# Reading a Nanobody Interface Around a Tryptophan

A tryptophan gives this site its character: a broad aromatic surface that a binder can cover with a greasy side chain. The same site offers a pair of glutamates and a helical lysine, so grease and charge both matter. The binder is a nanobody, numbered sequentially along its chain.

Target, DUF6881 domain-containing protein from Ponticaulis sp.: MADYLAVSWRHDFEEEPDLIYYEVQEDSSVTRMVEHFKDGALVRDNLELATAREDSETPLTCLCGGQFPAADKIDQVMKPPQFDVKPIAPRRFEGLFRAARNKD

Starting nanobody: QVQLAESGGGLVQPGGSLRLSCSASGGIRGFFAMGWYRQAPGKQRELVASILRSESDRTNYADSVKGRFTISRDNVEKRVYLEMNNLKPEDTAVYYCNAERIITDYWGQGTQVTVSS

Here is the predicted structure of the unmutated complex.
């Protein structure tokens, strides 16, 4: 059973997302994500698309092979108020994922 | 793919100084922090210093290096630096550059720092 999380990221960059949604498996692996940008754009990724962009079947250097961090790492490295992590409903994630464009 | 490259290690006398540099190939999009860890023989890898990308001057230091080491970053060259002053034999270690995205950590190959007479 996967968890669905929204991570808000406070920053002044134009080219970085301000909200990232993750589909997180029981082993903490991230299988899908959606980035929300300040102009309203949604960009999605999943393991199949990320793998297709690499010349290797493994290992993955971005989404694929990524692990959602444990709570102690979040507290130590991703400190409030720069980052905030909240659960979201699976249906909410699916809607965002379907509306998003593929990551190039 | 992102690769981290360290430079600036070497042999130095106690009380001396070194400047480590780390560069990220493939850009810094998605990174929120960069930092330095070190590992001495027979010891666990430990945090030395870290710097947040999006907050000026937000840094963290190990207690053992506070006042002697300074971490900084270069916006133009996508580099992170560790200025090490008043070096001591106990600073002898392999120093690793680290860069963080939310779900992925990247590590350099390490650069040796040896503080000895």
């Amino acid at each position: 059973m996967a968890d669905y999380l929204a991570v808000s990221w406070r920053h002044d960059f134009e080219e970085e997302p301000d909200l990232i949604y993750y589909e997180v498996q029981e082993d903490s692996s991230v299988t899908r994500m959606v980035e929300h940008f300040k102009d309203g754009a949604l960009v999605r990724d999943n393991l199949e698309l990320a793998t297709a962009r690499e010349d290797s079947e493994t290992p993955l250097t971005c989404l694929c092979g990524g692990q959602f961090p444990a709570a102690d790492k979040i507290d130590q490295v991703m400190k409030p108020p720069q980052f905030d992590v909240k659960p979201i409903a699976p249906r909410r994630f699916e809607g965002l994922f379907r509306a998003a464009r593929n990551k190039d | 793919q992102v690769q981290l490259a360290e430079s600036g290690g070497g042999l130095v006398q106690p009380g001396g100084s070194l400047r480590l540099s780390c560069s990220a190939s493939g850009g810094i999009r998605g990174f929120f922090a960069m930092g330095w860890y070190r590992q001495a023989p027979g010891k666990q890898r430990e945090l030395v210093a870290s710097i947040l990308r999006s907050e000026s001057d937000r840094t963290n230091y190990a207690d053992s290096v506070k006042g002697r080491f300074t971490i900084s970053r270069d916006n133009v060259e996508k580099r992170v630096y560790l200025e090490m002053n008043n070096l001591k034999p106990e600073d002898t270690a392999v120093y690793y550059c680290n860069a963080e995205r939310i779900i992925t950590d990247y590590w350099g190959q390490g650069t040796q720092v040896t503080v000895s007479s």

All structures here are models, and every effect on binding is a prediction drawn from them, not a measurement.

In the starting design, F32 of the first loop covers the target's W9. R29 and R53 face its acids, I102 and I103 of the third loop fill a greasy patch, and E100 and D105 pair with its K73. Each mutant is built on the best design so far, the incumbent, and replaces it only by scoring above it.

## The first loop: acids and aromatics

The first mutant carries R29K and G30R. R29 rests on target E16 and F37 and forms a salt bridge with E35, although the target's K103, also positive, is near. G30 gives a backbone hydrogen bond to E16. The mutant scores far below the incumbent, which stays. The model settles on no clear placement, so there are no new contacts to read. Lysine keeps the charge but lacks arginine's broad, flat head group, which may matter here; the pair cannot be separated.

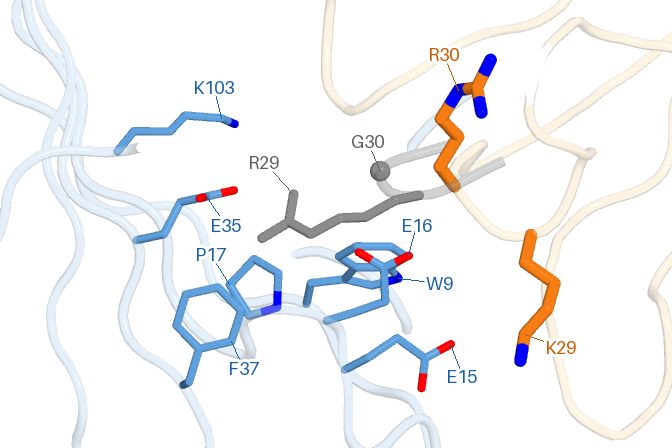
R29K and G30R laid onto the earlier pose, with old side chains gray, new ones orange, and target residues including E16, E35 and F37 blue. Only one of the repeated predictions is pictured each time, with dashes for its possible hydrogen bonds; the description keeps to bonds found in a majority of the models.

The next mutant combines F32L, E100Y and I102L. F32 covers target W9, V77, M78 and F83; I102 sits on Y22, P69, M78 and F83; E100 forms a salt bridge with K73. The combination is computed to be strongly unfavorable, and again no reliable placement emerges. With three replacements at once, the contacts do not reveal the cause.

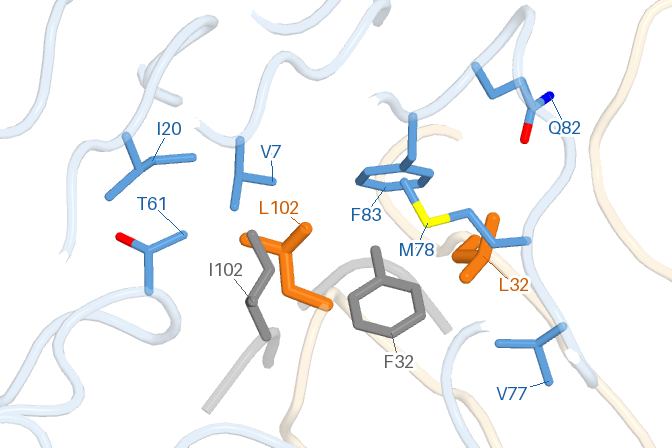
F32L and I102L near target V77, M78 and F83.

R29F and F32V come next, changing the arginine that pairs with E35 and the phenylalanine over W9. A much weaker binder is expected, and the incumbent stays. The interface cannot be modelled with confidence. Phenylalanine gives up the positive charge that faces E35, a plausible cause, though F32V could contribute.

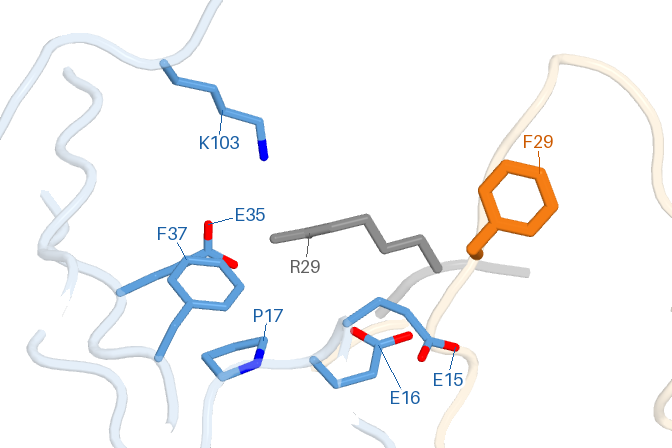
R29F laid onto the earlier pose, near target E16, E35 and F37.

## The second loop and the glutamates

This mutant joins R53I, R101K and Y106Q. R53 packs against target F13 and E16 and makes salt bridges with E15 and E16. R101 hardly meets T61, while Y106 lies against it. The modelled interface deteriorates badly, with no dependable pose. Isoleucine offers neither a charge for the glutamates nor a ring for F13, which may explain part of the loss.

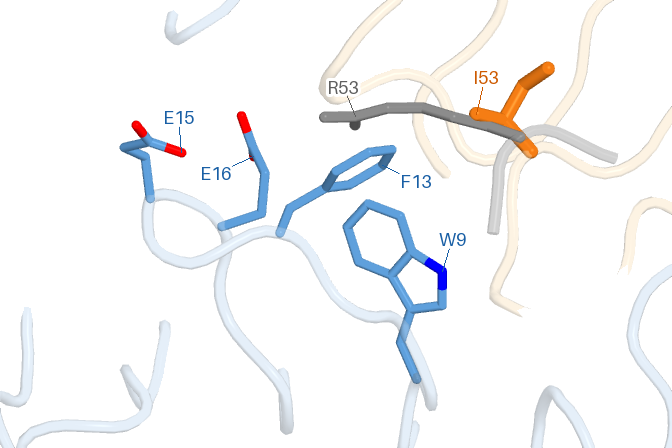
R53I near target F13, E15 and E16.

## The tip of the first loop

F31I and F32V are tried together. F31 only grazes W9; F32 has the four contacts already described. The mutant scores above the incumbent, a plain predicted gain, and both replacements carry forward. I31 still grazes W9, and V32 keeps W9, M78 and F83 but leaves V77. Elsewhere, L47 now packs on Q76, and R58 packs on and hydrogen-bonds to Q82, while I102 leaves F83. Smaller side chains may allow this closer fit, though neither replacement is tested alone.

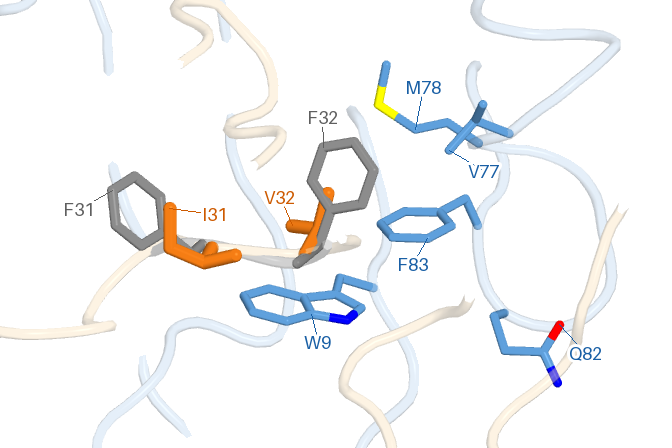
F31I and F32V near target W9, M78 and F83.

The next mutant has G30R, E55D and T104N. G30 bonds to E16 through its backbone, E55 lies awkwardly against the target's like-charged D12, and T104 just reaches C62 and G66. The modelled interface improves plainly, and all three replacements are kept. R30 retains the backbone bond, adds salt bridges with E16 and E35, and packs on P17 and F37, even with K103 near. D55 hydrogen-bonds to Q82, and N104's side chain bonds to the backbone of C62. R29 loses its E35 salt bridge and R53 its link to E15. Positive charge among acids is a likely help, but the three effects remain entangled.

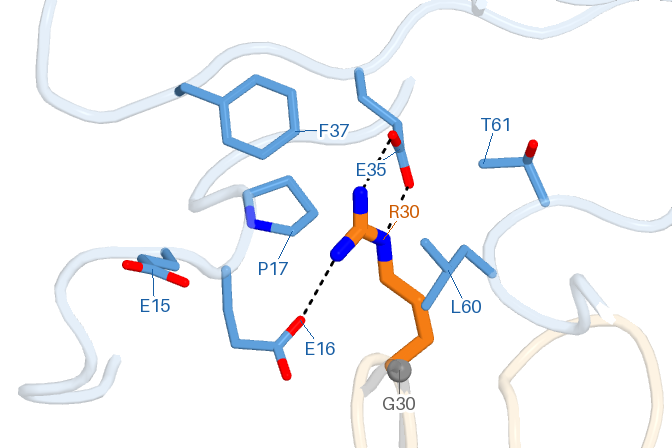
G30R near target E16, P17, E35 and F37.

## The second loop, with excursions to the first and third

R53G and D55S form the next mutant. R53 now packs on F13 and forms a salt bridge with E16; D55 hydrogen-bonds to Q82. The change is computed to be highly unfavorable, and the predicted pose is lost. Glycine has no side chain to reach F13 or E16, a probable weakness, but D55S may share the blame.

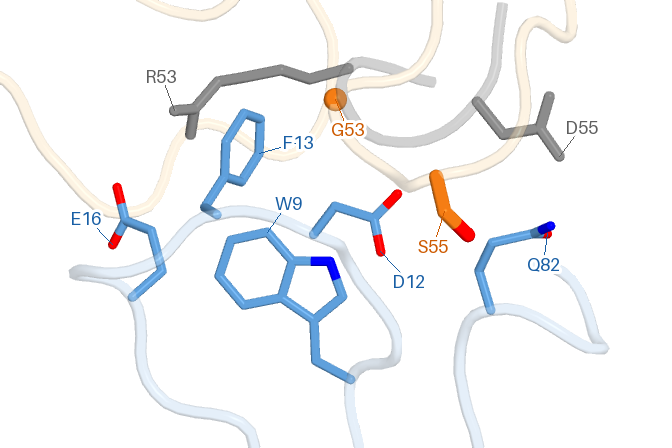
R53G and D55S near target F13, E16 and Q82.

R53K is then paired with I102R. R53 has the same contacts as before, and I102 packs on target Y22, P69 and M78. A large predicted loss follows, without a trustworthy placement. Arginine would bring charge into a largely greasy patch, which probably hurts, though R53K is not cleared.

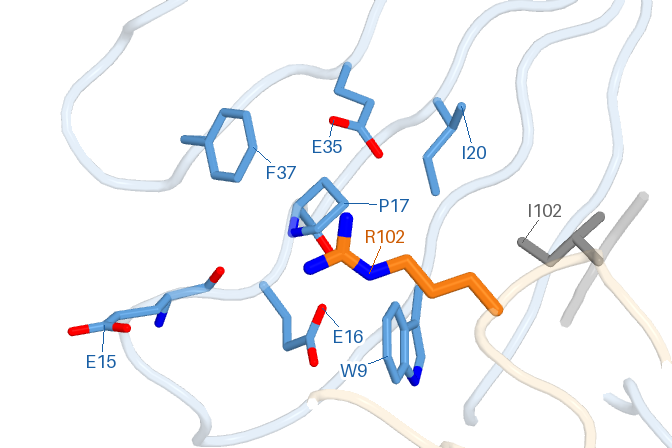
I102R laid onto the earlier pose, with target residues including E16, I20 and E35.

Now V32M, D55A and R58Y. V32 covers W9 and F83, D55 hydrogen-bonds to Q82, and R58 packs on P81 and Q82 while hydrogen-bonding to Q82. The mutant scores below the incumbent, which remains. M32 adds M78 to its contacts; A55 and Y58 still touch Q82 but make no hydrogen bond to it. Losing those polar links is a reasonable explanation, though not an isolated one.

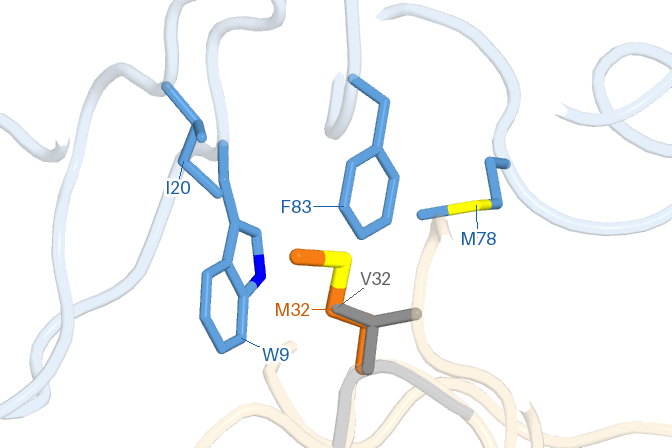
V32M near target W9, M78 and F83.

## The third loop and the lysine

D57T and E100A are introduced together. D57 has no steady target contact; E100 forms its salt bridge with K73. The pair is computed to be favorable, a plain gain, and becomes the incumbent. A100 merely grazes K73, but the backbones of R101 and I102 now hydrogen-bond to that lysine, and R58's side chain bonds to the backbone of P80. Alanine's small size may let the loop settle closer. T57 still touches nothing steadily, and its share is unknown.

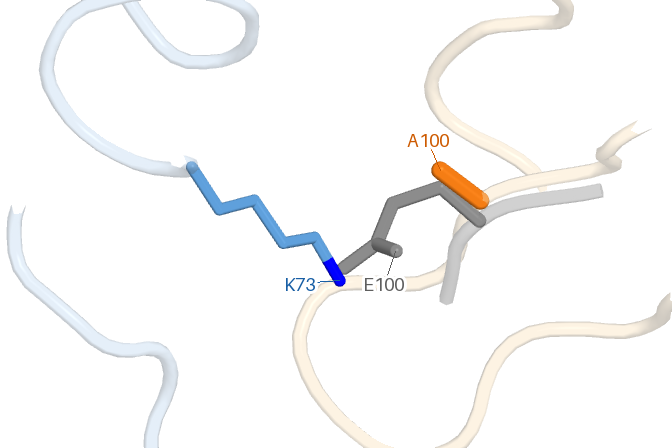
E100A near target K73.

S54T and I102A follow. S54 packs on target H11 and F13; I102 covers I20, Y22, P69 and M78, with a backbone hydrogen bond to K73. The mutant is expected to be a far weaker binder, and its pose is uncertain. Alanine is probably too small to fill I102's patch, though S54T changes too.

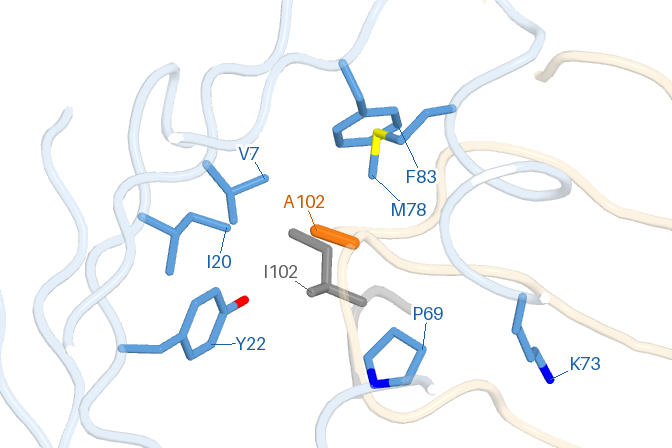
I102A near target I20, Y22, P69 and M78.

Next come I28F, A33L and R101T. I28 grazes E16, A33 grazes V77, and R101's backbone bonds to K73. The predicted result is level, so the incumbent stays. F28 still grazes E16, L33 packs on V77 and M78, and T101 lies near M78. I103 gains backbone pairing with Q67, but the backbone bonds from positions 101 and 102 to K73 vanish. Gains and losses seem to offset.

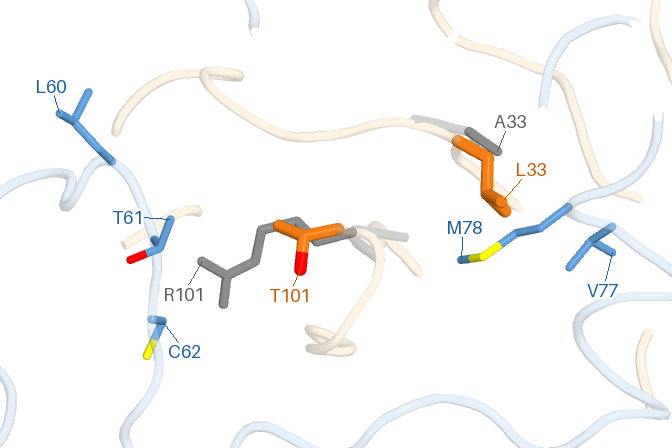
A33L and R101T near target T61, V77 and M78.

## The second loop around Q82

I31L joins L52V. I31 grazes W9, and L52 packs on Q82. The mutant is expected to be a weaker binder and is set aside. L31 behaves like I31, while V52 touches K79 instead of Q82. R58 loses its hydrogen bond to Q82, although S54 gains one. Valine's shorter side chain may fit this spot less well.

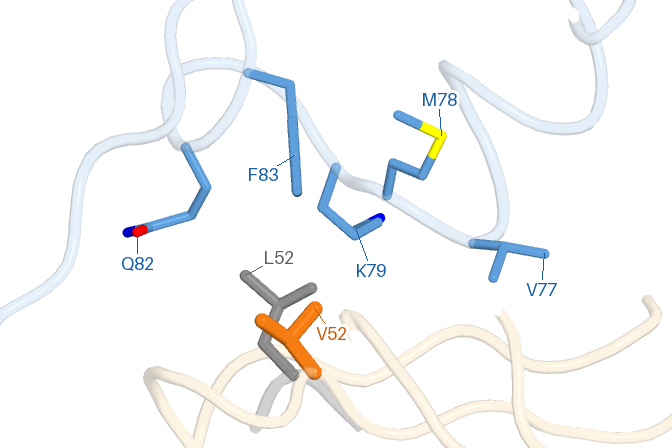
L52V near target M78, K79 and Q82.

L52N, R53W and I102D make the next mutant. L52 packs on Q82, R53 again bridges both E15 and E16, and I102 fills its greasy patch. The prediction falls far below the incumbent, with no stable placement. Aspartate's charge is a poor match for that patch, as arginine's seemed to be, but three replacements blur the cause.

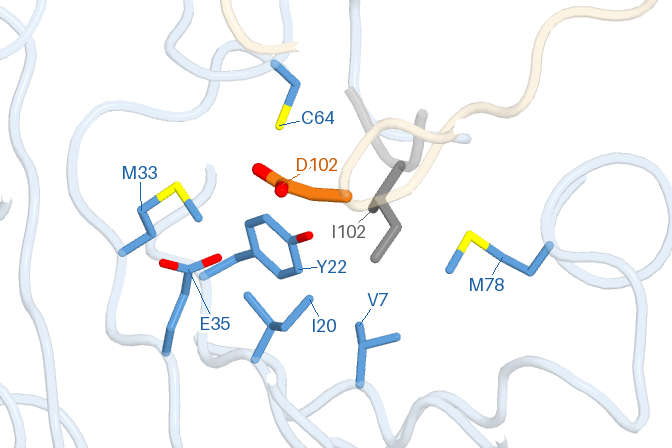
I102D near target I20, Y22 and M78.

M34L and R101T are tested next. M34 has no steady target contact, and R101's backbone bonds to K73. The mutant scores level, with no predicted gain to carry forward. L34 still makes no contact. The K73 backbone bonds disappear again, while I103 pairs with Q67, S50 packs on V77 and L52 on M78: apparently another even exchange.

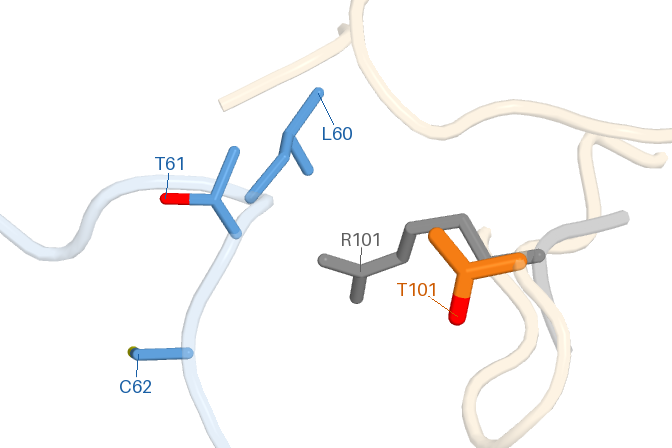
R101T near target L60, T61 and C62.

S50I, S54Q and R58Y come together. S50 grazes Q76 and V77, S54 packs on H11 and F13, and R58 bonds to Q82 and the backbone of P80. The computed outcome is essentially unchanged, so the incumbent holds. I50 packs on V77; Q54 keeps H11 and F13, and its longer polar side chain also bonds to the backbone of R10. Y58 keeps Q82 but loses P80, perhaps balancing the gains.

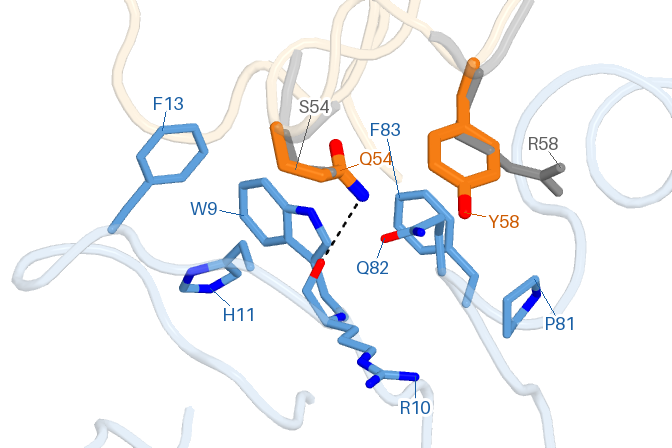
S54Q and R58Y near target R10, H11, F13 and Q82.

R53Y and R58L remove two arginines, one facing the glutamates and one at Q82 and P80. The prediction barely moves, and the incumbent stays. Y53 keeps F13 without any salt bridge; L58 packs on Q82 without hydrogen bonds. Tyrosine's ring on F13 may partly make up for the missing charge.

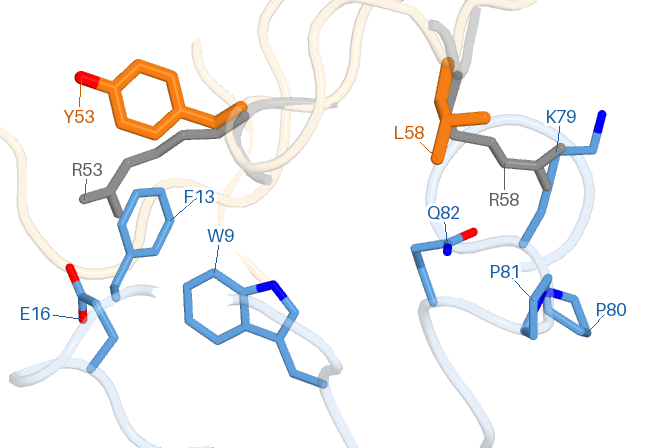
R53Y and R58L near target F13, E16, P80 and Q82.

L52H, S54L and R101Q complete the series, altering the contacts to Q82, to H11 and F13, and to K73. The mutant is computed to be strongly unfavorable. Yet H52 packs on M78, K79 and Q82 and hydrogen-bonds to Q82, while L54 reaches H11, F13 and Q82. R53 leaves E16, and R58 loses its bond to Q82. These mixed changes do not explain so large a loss.

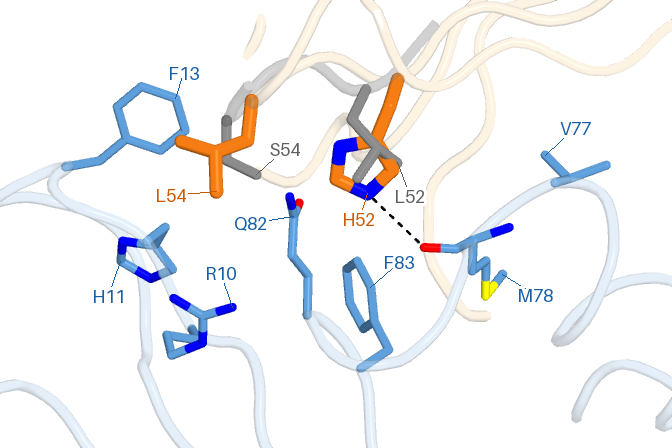
L52H and S54L near target H11, F13, M78 and Q82.

The overall best is therefore the mutant that introduced D57T and E100A, which also carries G30R, F31I, F32V, E55D and T104N. It is predicted to be a far stronger binder than the starting design.

Best design: QVQLAESGGGLVQPGGSLRLSCSASGGIRRIVAMGWYRQAPGKQRELVASILRSDSTRTNYADSVKGRFTISRDNVEKRVYLEMNNLKPEDTAVYYCNAARIINDYWGQGTQVTVSS

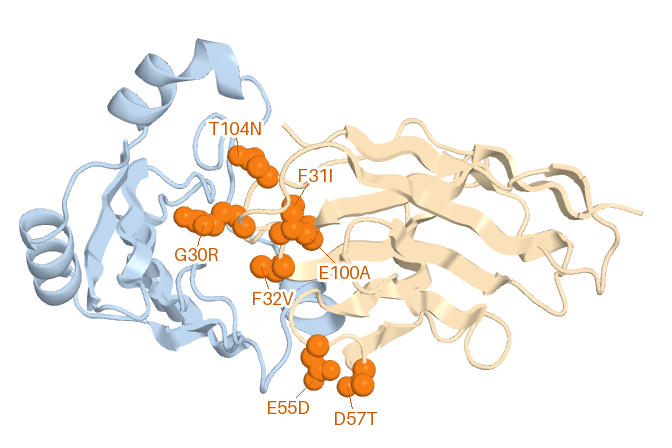
The whole complex, with the target pale blue, the binder pale orange, and side chains that differ from the start as orange spheres.

## What this target wants from a binder

The predictions favor positive charge in the first loop, facing target E16 and E35: R30 in the best design, with R29 kept, since both mutants that changed R29 failed. Over W9 and F83, a compact greasy residue such as V32 serves well.

In the second loop, R53 suits F13 and the glutamates. Tyrosine appears tolerable there, while isoleucine, glycine, lysine and tryptophan appear only in failed combinations. L52 is best left alone, as every mutant changing it lost ground. Position 58 is more forgiving.

In the third loop, I102 looks most demanding: leucine, alanine, arginine and aspartate all coincide with large predicted losses, though never alone. Charge is especially suspect in its greasy patch. Near K73, small A100 is favored alongside D105, which keeps a salt bridge, and polar N104 can bond to the target's backbone.

Because most replacements arrived in groups, these are preferences to test, not settled rules.